# Nanobody substitutions against a Vibrio OmpR/PhoB-type domain-containing protein

Target, an OmpR/PhoB-type domain-containing protein from Vibrio: MNNEIYLGDLTLDTETRNITNKQGNKIHLRPHLFAVLCLLLENPGQPVPRKDIVSVCWDNQPMPTQALTNVVYYLRNVFIRLRVSNIKIVTIPRYGYTLFIIPNTDERDRLASEKHPKASTQQLSSAHSGE

Starting nanobody, numbered sequentially along the chain: DVQLVESGGGLVQPGGSLRLSCAASGDISRVFRMGWYRQAPGKQRELVATISIADFAKYADSVKGRFTISRDNAKNTVYLQMNSLRPEDTAVYYCNAKSFGNYINGLDYWGQGTLVTVSS

The two are predicted to dock like this:
Amino acid sequence: MNNEIYLGDLTLDTETRNITNKQGNKIHLRPHLFAVLCLLLENPGQPVPRKDIVSVCWDNQPMPTQALTNVVYYLRNVFIRLRVSNIKIVTIPRYGYTLFIIPNTDERDRLASEKHPKASTQQLSSAHSGE
Amino acid sequence: DVQLVESGGGLVQPGGSLRLSCAASGDISRVFRMGWYRQAPGKQRELVATISIADFAKYADSVKGRFTISRDNAKNTVYLQMNSLRPEDTAVYYCNAKSFGNYINGLDYWGQGTLVTVSS
């Protein structure tokens, strides 16, 4: 397993707990931020219950009710500060959180430009049969 | 794609030790979890241990205190140190890696397996 994990436009350094965007902007994640982010990444697209996140990341210790909510809020701000839009943490009300990694804007724009009819475009012999 | 090569299996007496290695190659920069599973004849494959990018280690209850998973990122290798081996640990041990493939779900990669036999 590599020290650096690639998440599209982000690089996560697991030894230093630094997260870096492709422009080289770097933010250090405190231990709970890093732990929660990693746990959600390990369950991509899968809801993770609050109790499981707390059990793993706070080692079942008592903690303020808002601690996890605050960590998630801070993580969302990290993504904003790094100008990253292809990773989202979604709140599942009364249950927990899910992390999604989605296609970035450049991929979306490329796909959209391929779909634009640019004049009488030569279609391949296999027609678009009823989109 | 991720390729996994296991090594270190063999025949050992009860109470003995073995260390399994799993070397990963290919598109490993998206691997976020590696681990070991085992399958004895006639049984379902079961989790033995995993290690995550945050060094979260998980163990099956049957191996806690006896087995230790670790990693060497310079070699892209994960190890399973197996101590105090018992006959019921006899199985084919498979390395597993999970990576971010399509973003909706992770992709699982498996090695070919290495046989561990614990008998007198």

All structures and binding outcomes here were predicted by computation, and none was measured.

## F56L

F56, in the binder's CDR2, had no assignable contacts because the starting nanobody lacked a reliable pose. Against the parent sequence, the F56L variant lost on predicted affinity. It could not be placed reliably either, so no contact explained the loss. F56 stayed.

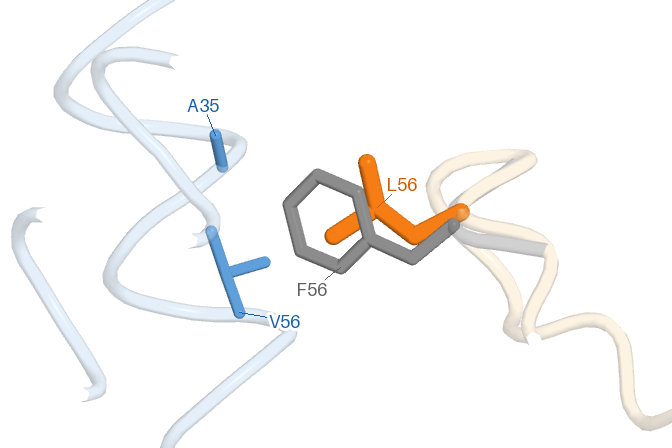
F56L near target A35 and V56, with the earlier binder laid onto the new pose, the old side chain in gray, the new in orange and target residues in blue. Only one of the repeated predictions is pictured each time, with dashes for its possible hydrogen bonds; the text follows the consensus of the predictions, so the two can differ.

## F32M and G106A

The binder's F32 (CDR1) and G106 (CDR3), also without defined contacts, were changed together. Predicted binding improved, and this design became the parent sequence. A pose emerged in which M32 packed against target I5, C38, L41 and E42, while A106 grazed E42 and P44. Flexible methionine plausibly suited this largely hydrophobic patch between strand and helix, but the design did not separate the two substitutions.

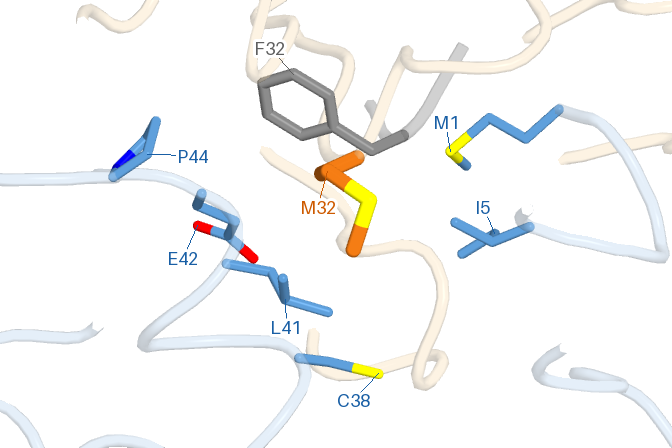
F32M with target M1, I5, C38, L41, E42 and P44.

## N102Y

N102, in CDR3, only brushed target L111. Introduced into this binder, N102Y was a neutral change for predicted binding and was not kept. Y102 packed against target I101, I102, P103, E107 and L111 and hydrogen-bonded to E107. The pose shifted and contacts formed elsewhere, but binder Y103 lost its I101 packing and E107 hydrogen bond, and binder K98 its bond to target N43. The new tyrosine seemed largely to take over its neighbor's role.

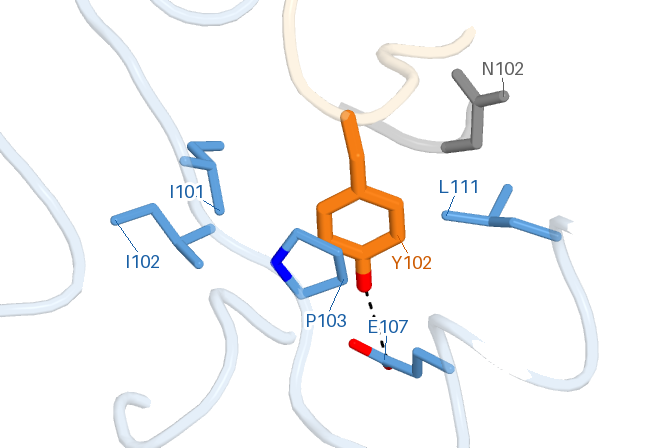
N102Y with target I101, I102, P103, E107 and L111, the earlier binder laid onto the new pose.

## Y103L

Binder Y103 lay against target I101, P103, E107 and L111 and hydrogen-bonded to E107. With Y103L installed, the nanobody was modelled as an equivalent binder, and Y103 stayed. Leucine kept the packing except at L111 and could not make the hydrogen bond. In a shifted pose, binder R30 bonded to the target Y6 backbone, while binder R33 and K98 lost contacts with E42 and N43. The tyrosine hydroxyl appeared dispensable.

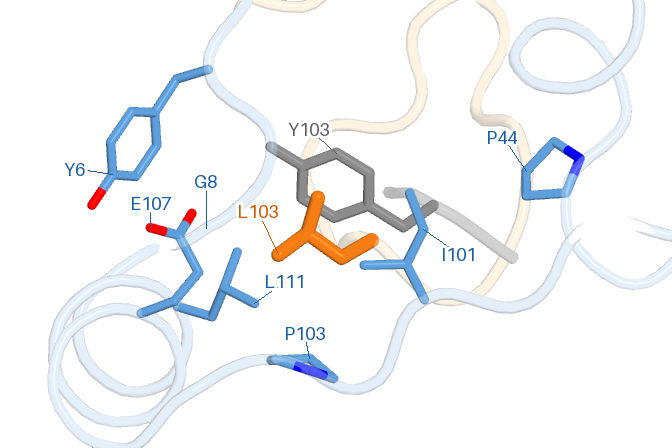
Y103L with target Y6, G8, P44, I101, P103, E107 and L111.

## V31F

V31, in CDR1, made glancing contact with target M1. Against the parent sequence, the V31F variant lost heavily on predicted affinity and was dropped. No dependable pose remained, perhaps because the ring had no room beside the target's N-terminus.

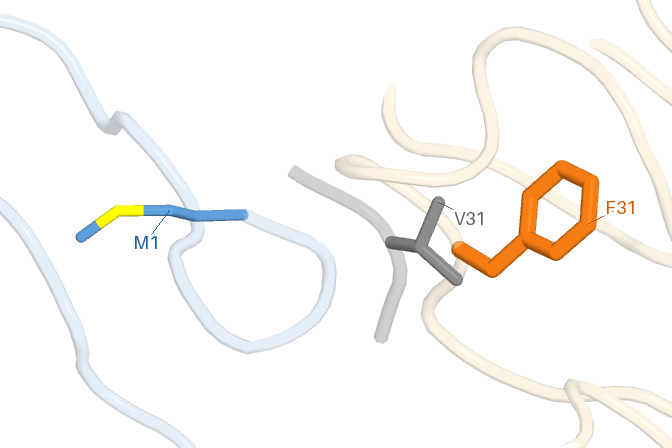
V31F with target M1.

## F100Y

F100, in CDR3, rested on the hydrophobic target residues I5, L7 and P44. Predicted binding with F100Y held, and F100 was retained. Y100 left I5 and L7, packed against E42 and P44, and hydrogen-bonded to the E42 backbone. As the pose moved, binder S29 and N73 gained packing, while binder M32 and R33 lost some. The hydroxyl apparently traded a nonpolar site for a polar partner without net benefit.

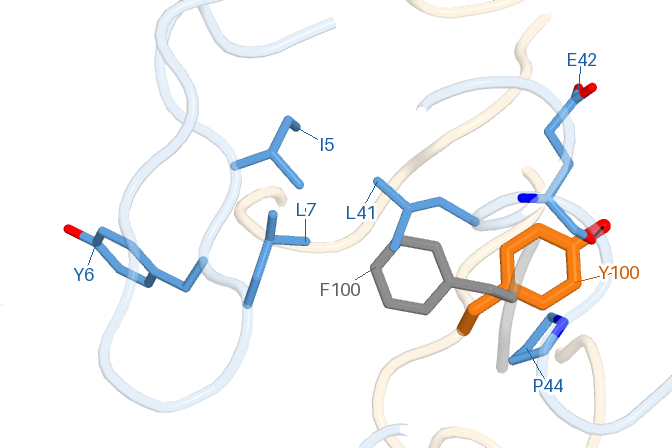
F100Y with target I5, Y6, L7, L41, E42 and P44.

## F56I

In the parent sequence, binder F56 now touched target A35, V56 and C57. Introduced into this binder, F56I was an improvement for predicted binding and was carried forward. I56 packed against V56 alone, so added contact did not explain the gain. Its branched shape may have suited the site or the loop. Smaller size was not a sufficient explanation, since leucine had fared worse, albeit in a binder with no settled pose.

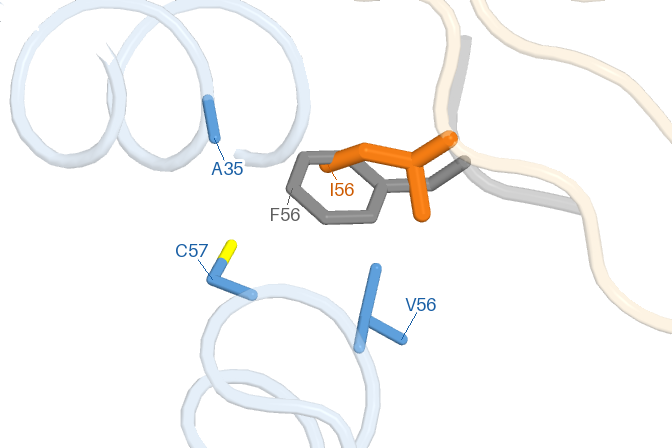
F56I with target A35, V56 and C57.

## M32F

Binder M32 sat among target I5, C38, L41 and E42, and this substitution restored the original phenylalanine. With M32F installed, the nanobody was predicted to be a far inferior binder, so M32 stayed. The pose became unreliable even with A106 present. This isolated methionine's importance and suggested that a rigid ring could not adapt to the patch.

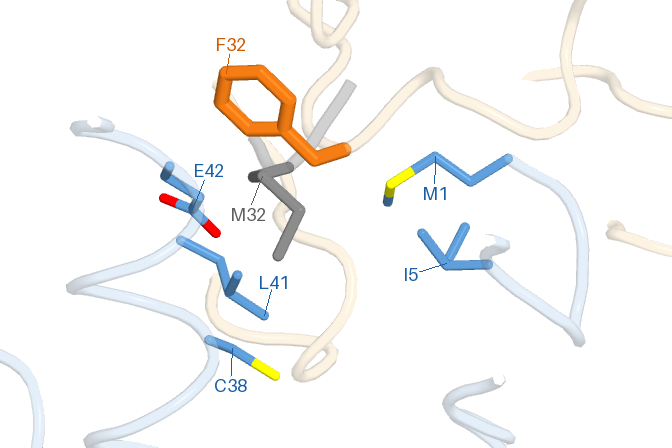
M32F with target M1, I5, C38, L41 and E42.

## D27N

D27, in CDR1, sat near the like charge of target E114. Against the parent sequence, the D27N variant tied on predicted affinity and was not adopted. N27 lightly touched E114, and binder F100 gained packing on target L41. Any repulsion had probably been weak, as is common between exposed charges.

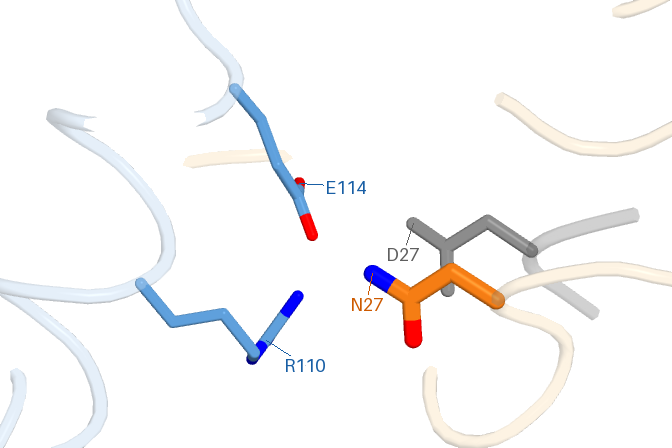
D27N with target R110 and E114.

## A106W

Binder A106 just reached target E42 and P44. Predicted binding with A106W worsened sharply, and alanine was kept. The variant had no trustworthy pose. Tryptophan was probably too bulky for a position so close to the end of the target helix.

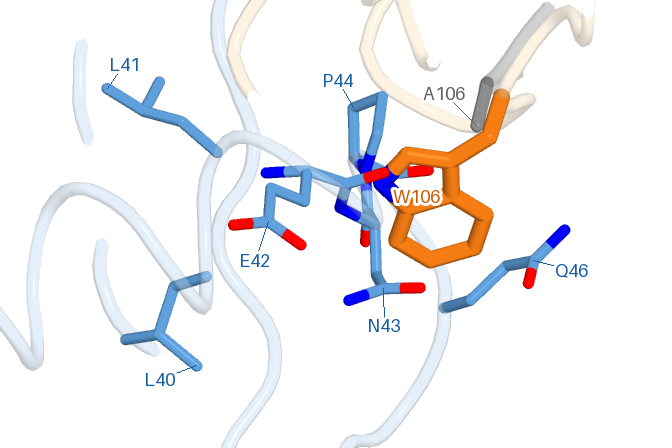
A106W with target L40, L41, E42, N43, P44 and Q46, the variant laid onto the earlier design's pose.

## I53V

I53, in CDR2, packed against target M1, T14 and C38. Introduced into this binder, I53V was an improvement for predicted binding and joined the parent sequence. Valine kept the same partners, so the contacts did not account for the gain. One fewer carbon may have eased a snug fit.

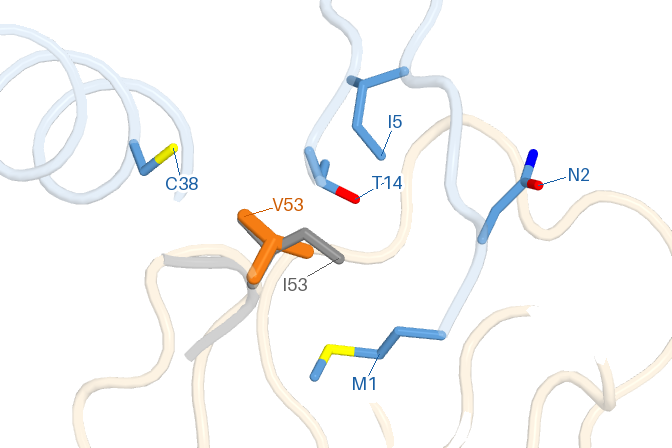
I53V with target M1, N2, I5, T14 and C38.

## S29G

S29, in CDR1, packed against target Y6 and shared a backbone-to-backbone hydrogen bond with it. With S29G installed, the nanobody was modelled as a superior binder, and the substitution was kept. G29 gave up the packing but preserved the bond. Glycine's backbone freedom may have let the loop meet the target strand with less strain.

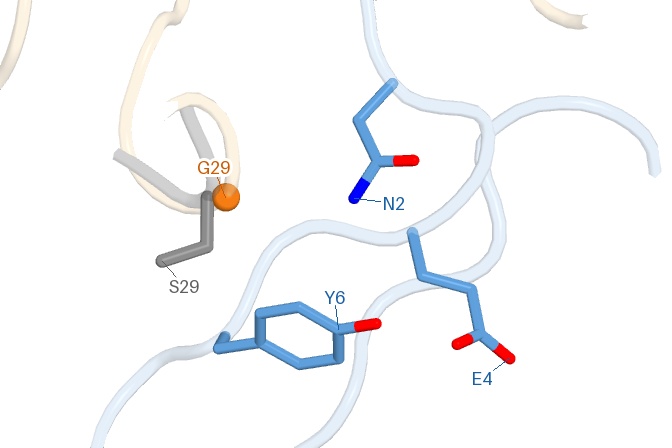
S29G with target N2, E4 and Y6.

## I104P

I104, in CDR3, skimmed target P44 and G45. Against the parent sequence, the I104P variant lost on predicted affinity and was discarded. Proline made the same light contacts, but neighboring binder Y103 lost a hydrogen bond to the target G8 backbone. The proline ring likely constrained the loop unfavorably.

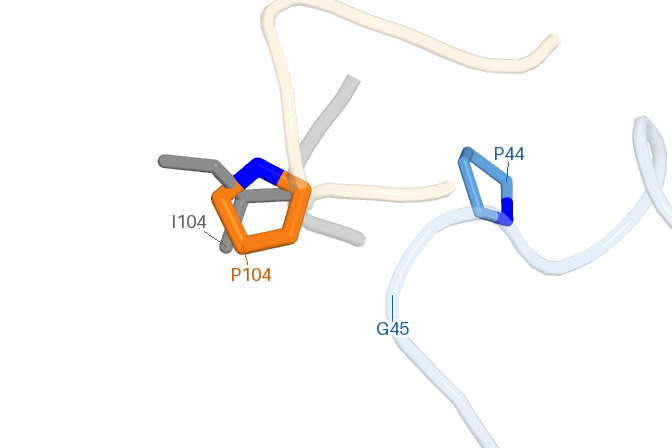
I104P with target P44 and G45.

## G26Y

G26, in CDR1, had no persistent contact with the target. Predicted binding with G26Y worsened greatly, so glycine stayed. Y26 reached target N2 and binder R30 reached I5, but the pose shifted. Binder G29 and Y103 lost their hydrogen bonds to the target backbone at Y6 and G8, and binder N73 left N3. The new packing apparently could not replace those anchors.

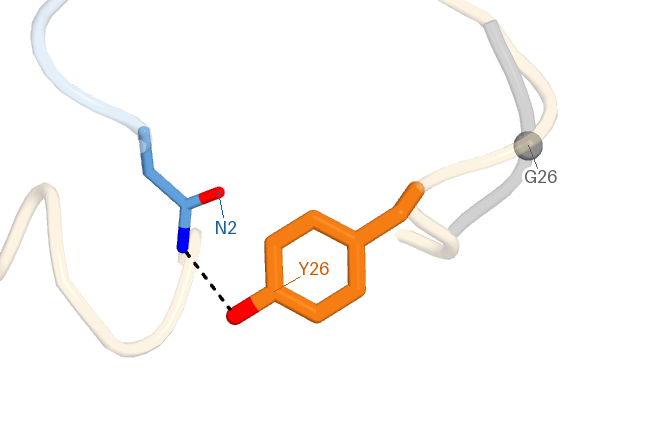
G26Y with target N2.

## K98R

K98, in CDR3, leaned on target E42. Introduced into this binder, K98R was an improvement for predicted binding and was retained. R98 hydrogen-bonded to the E42 backbone, and framework W110 gained packing on target L124, although binder D27 again lay near E114. Arginine's longer reach and extra donors probably suited a carbonyl exposed at the helix end.

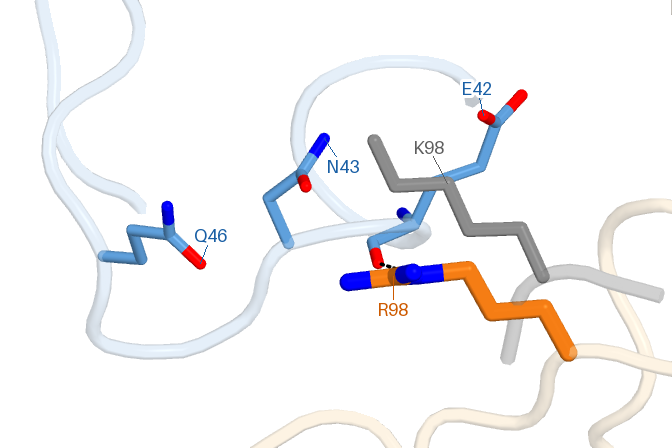
K98R with target E42, N43 and Q46.

## The resulting nanobody

The best design carried S29G, F32M, I53V, F56I, K98R and G106A. It had a confidently modelled interface and was predicted to bind far better than the starting nanobody.

Its sequence: DVQLVESGGGLVQPGGSLRLSCAASGDIGRVMRMGWYRQAPGKQRELVATISVADIAKYADSVKGRFTISRDNAKNTVYLQMNSLRPEDTAVYYCNARSFGNYINALDYWGQGTLVTVSS

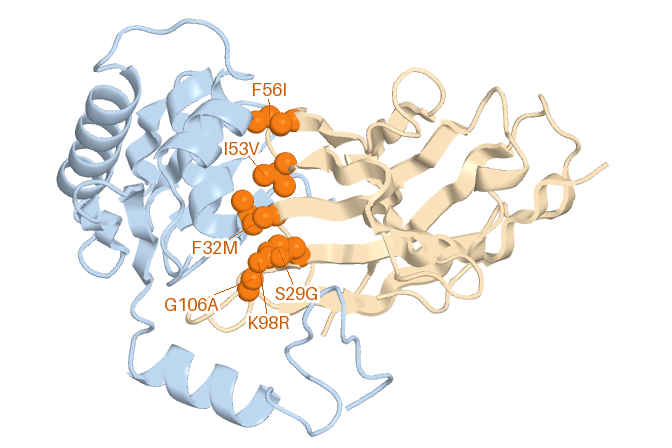
The final complex, with the target in pale blue, the binder in pale orange and side chains that differ from the start as orange spheres.

## What the predictions favored

The predictions favored fitted hydrophobic side chains over the target's I5, C38 and L41. Binder position 32 needed methionine rather than phenylalanine, and valine was preferred at 53, against target M1, I5, T14 and C38. Isoleucine did best at 56, against target V56. In CDR3, F100 and Y103 covered the surface around target L7, P44, I101 and P103, though tyrosine at 100 or leucine at 103 served about as well.

Hydrogen bonds to the target backbone surrounded this core, from binder G29 to Y6, R98 to E42 and Y103 to G8. Glycine was favored at 29 and arginine at 98. Binder R33 added a salt bridge to E42, and framework N73 bonded to target N3.

The predictions disfavored the aromatic rings tried at binder positions 26, 31, 32 and 106, and proline at 104. Neutralizing D27 brought no expected benefit, nor did new contacts that displaced existing ones.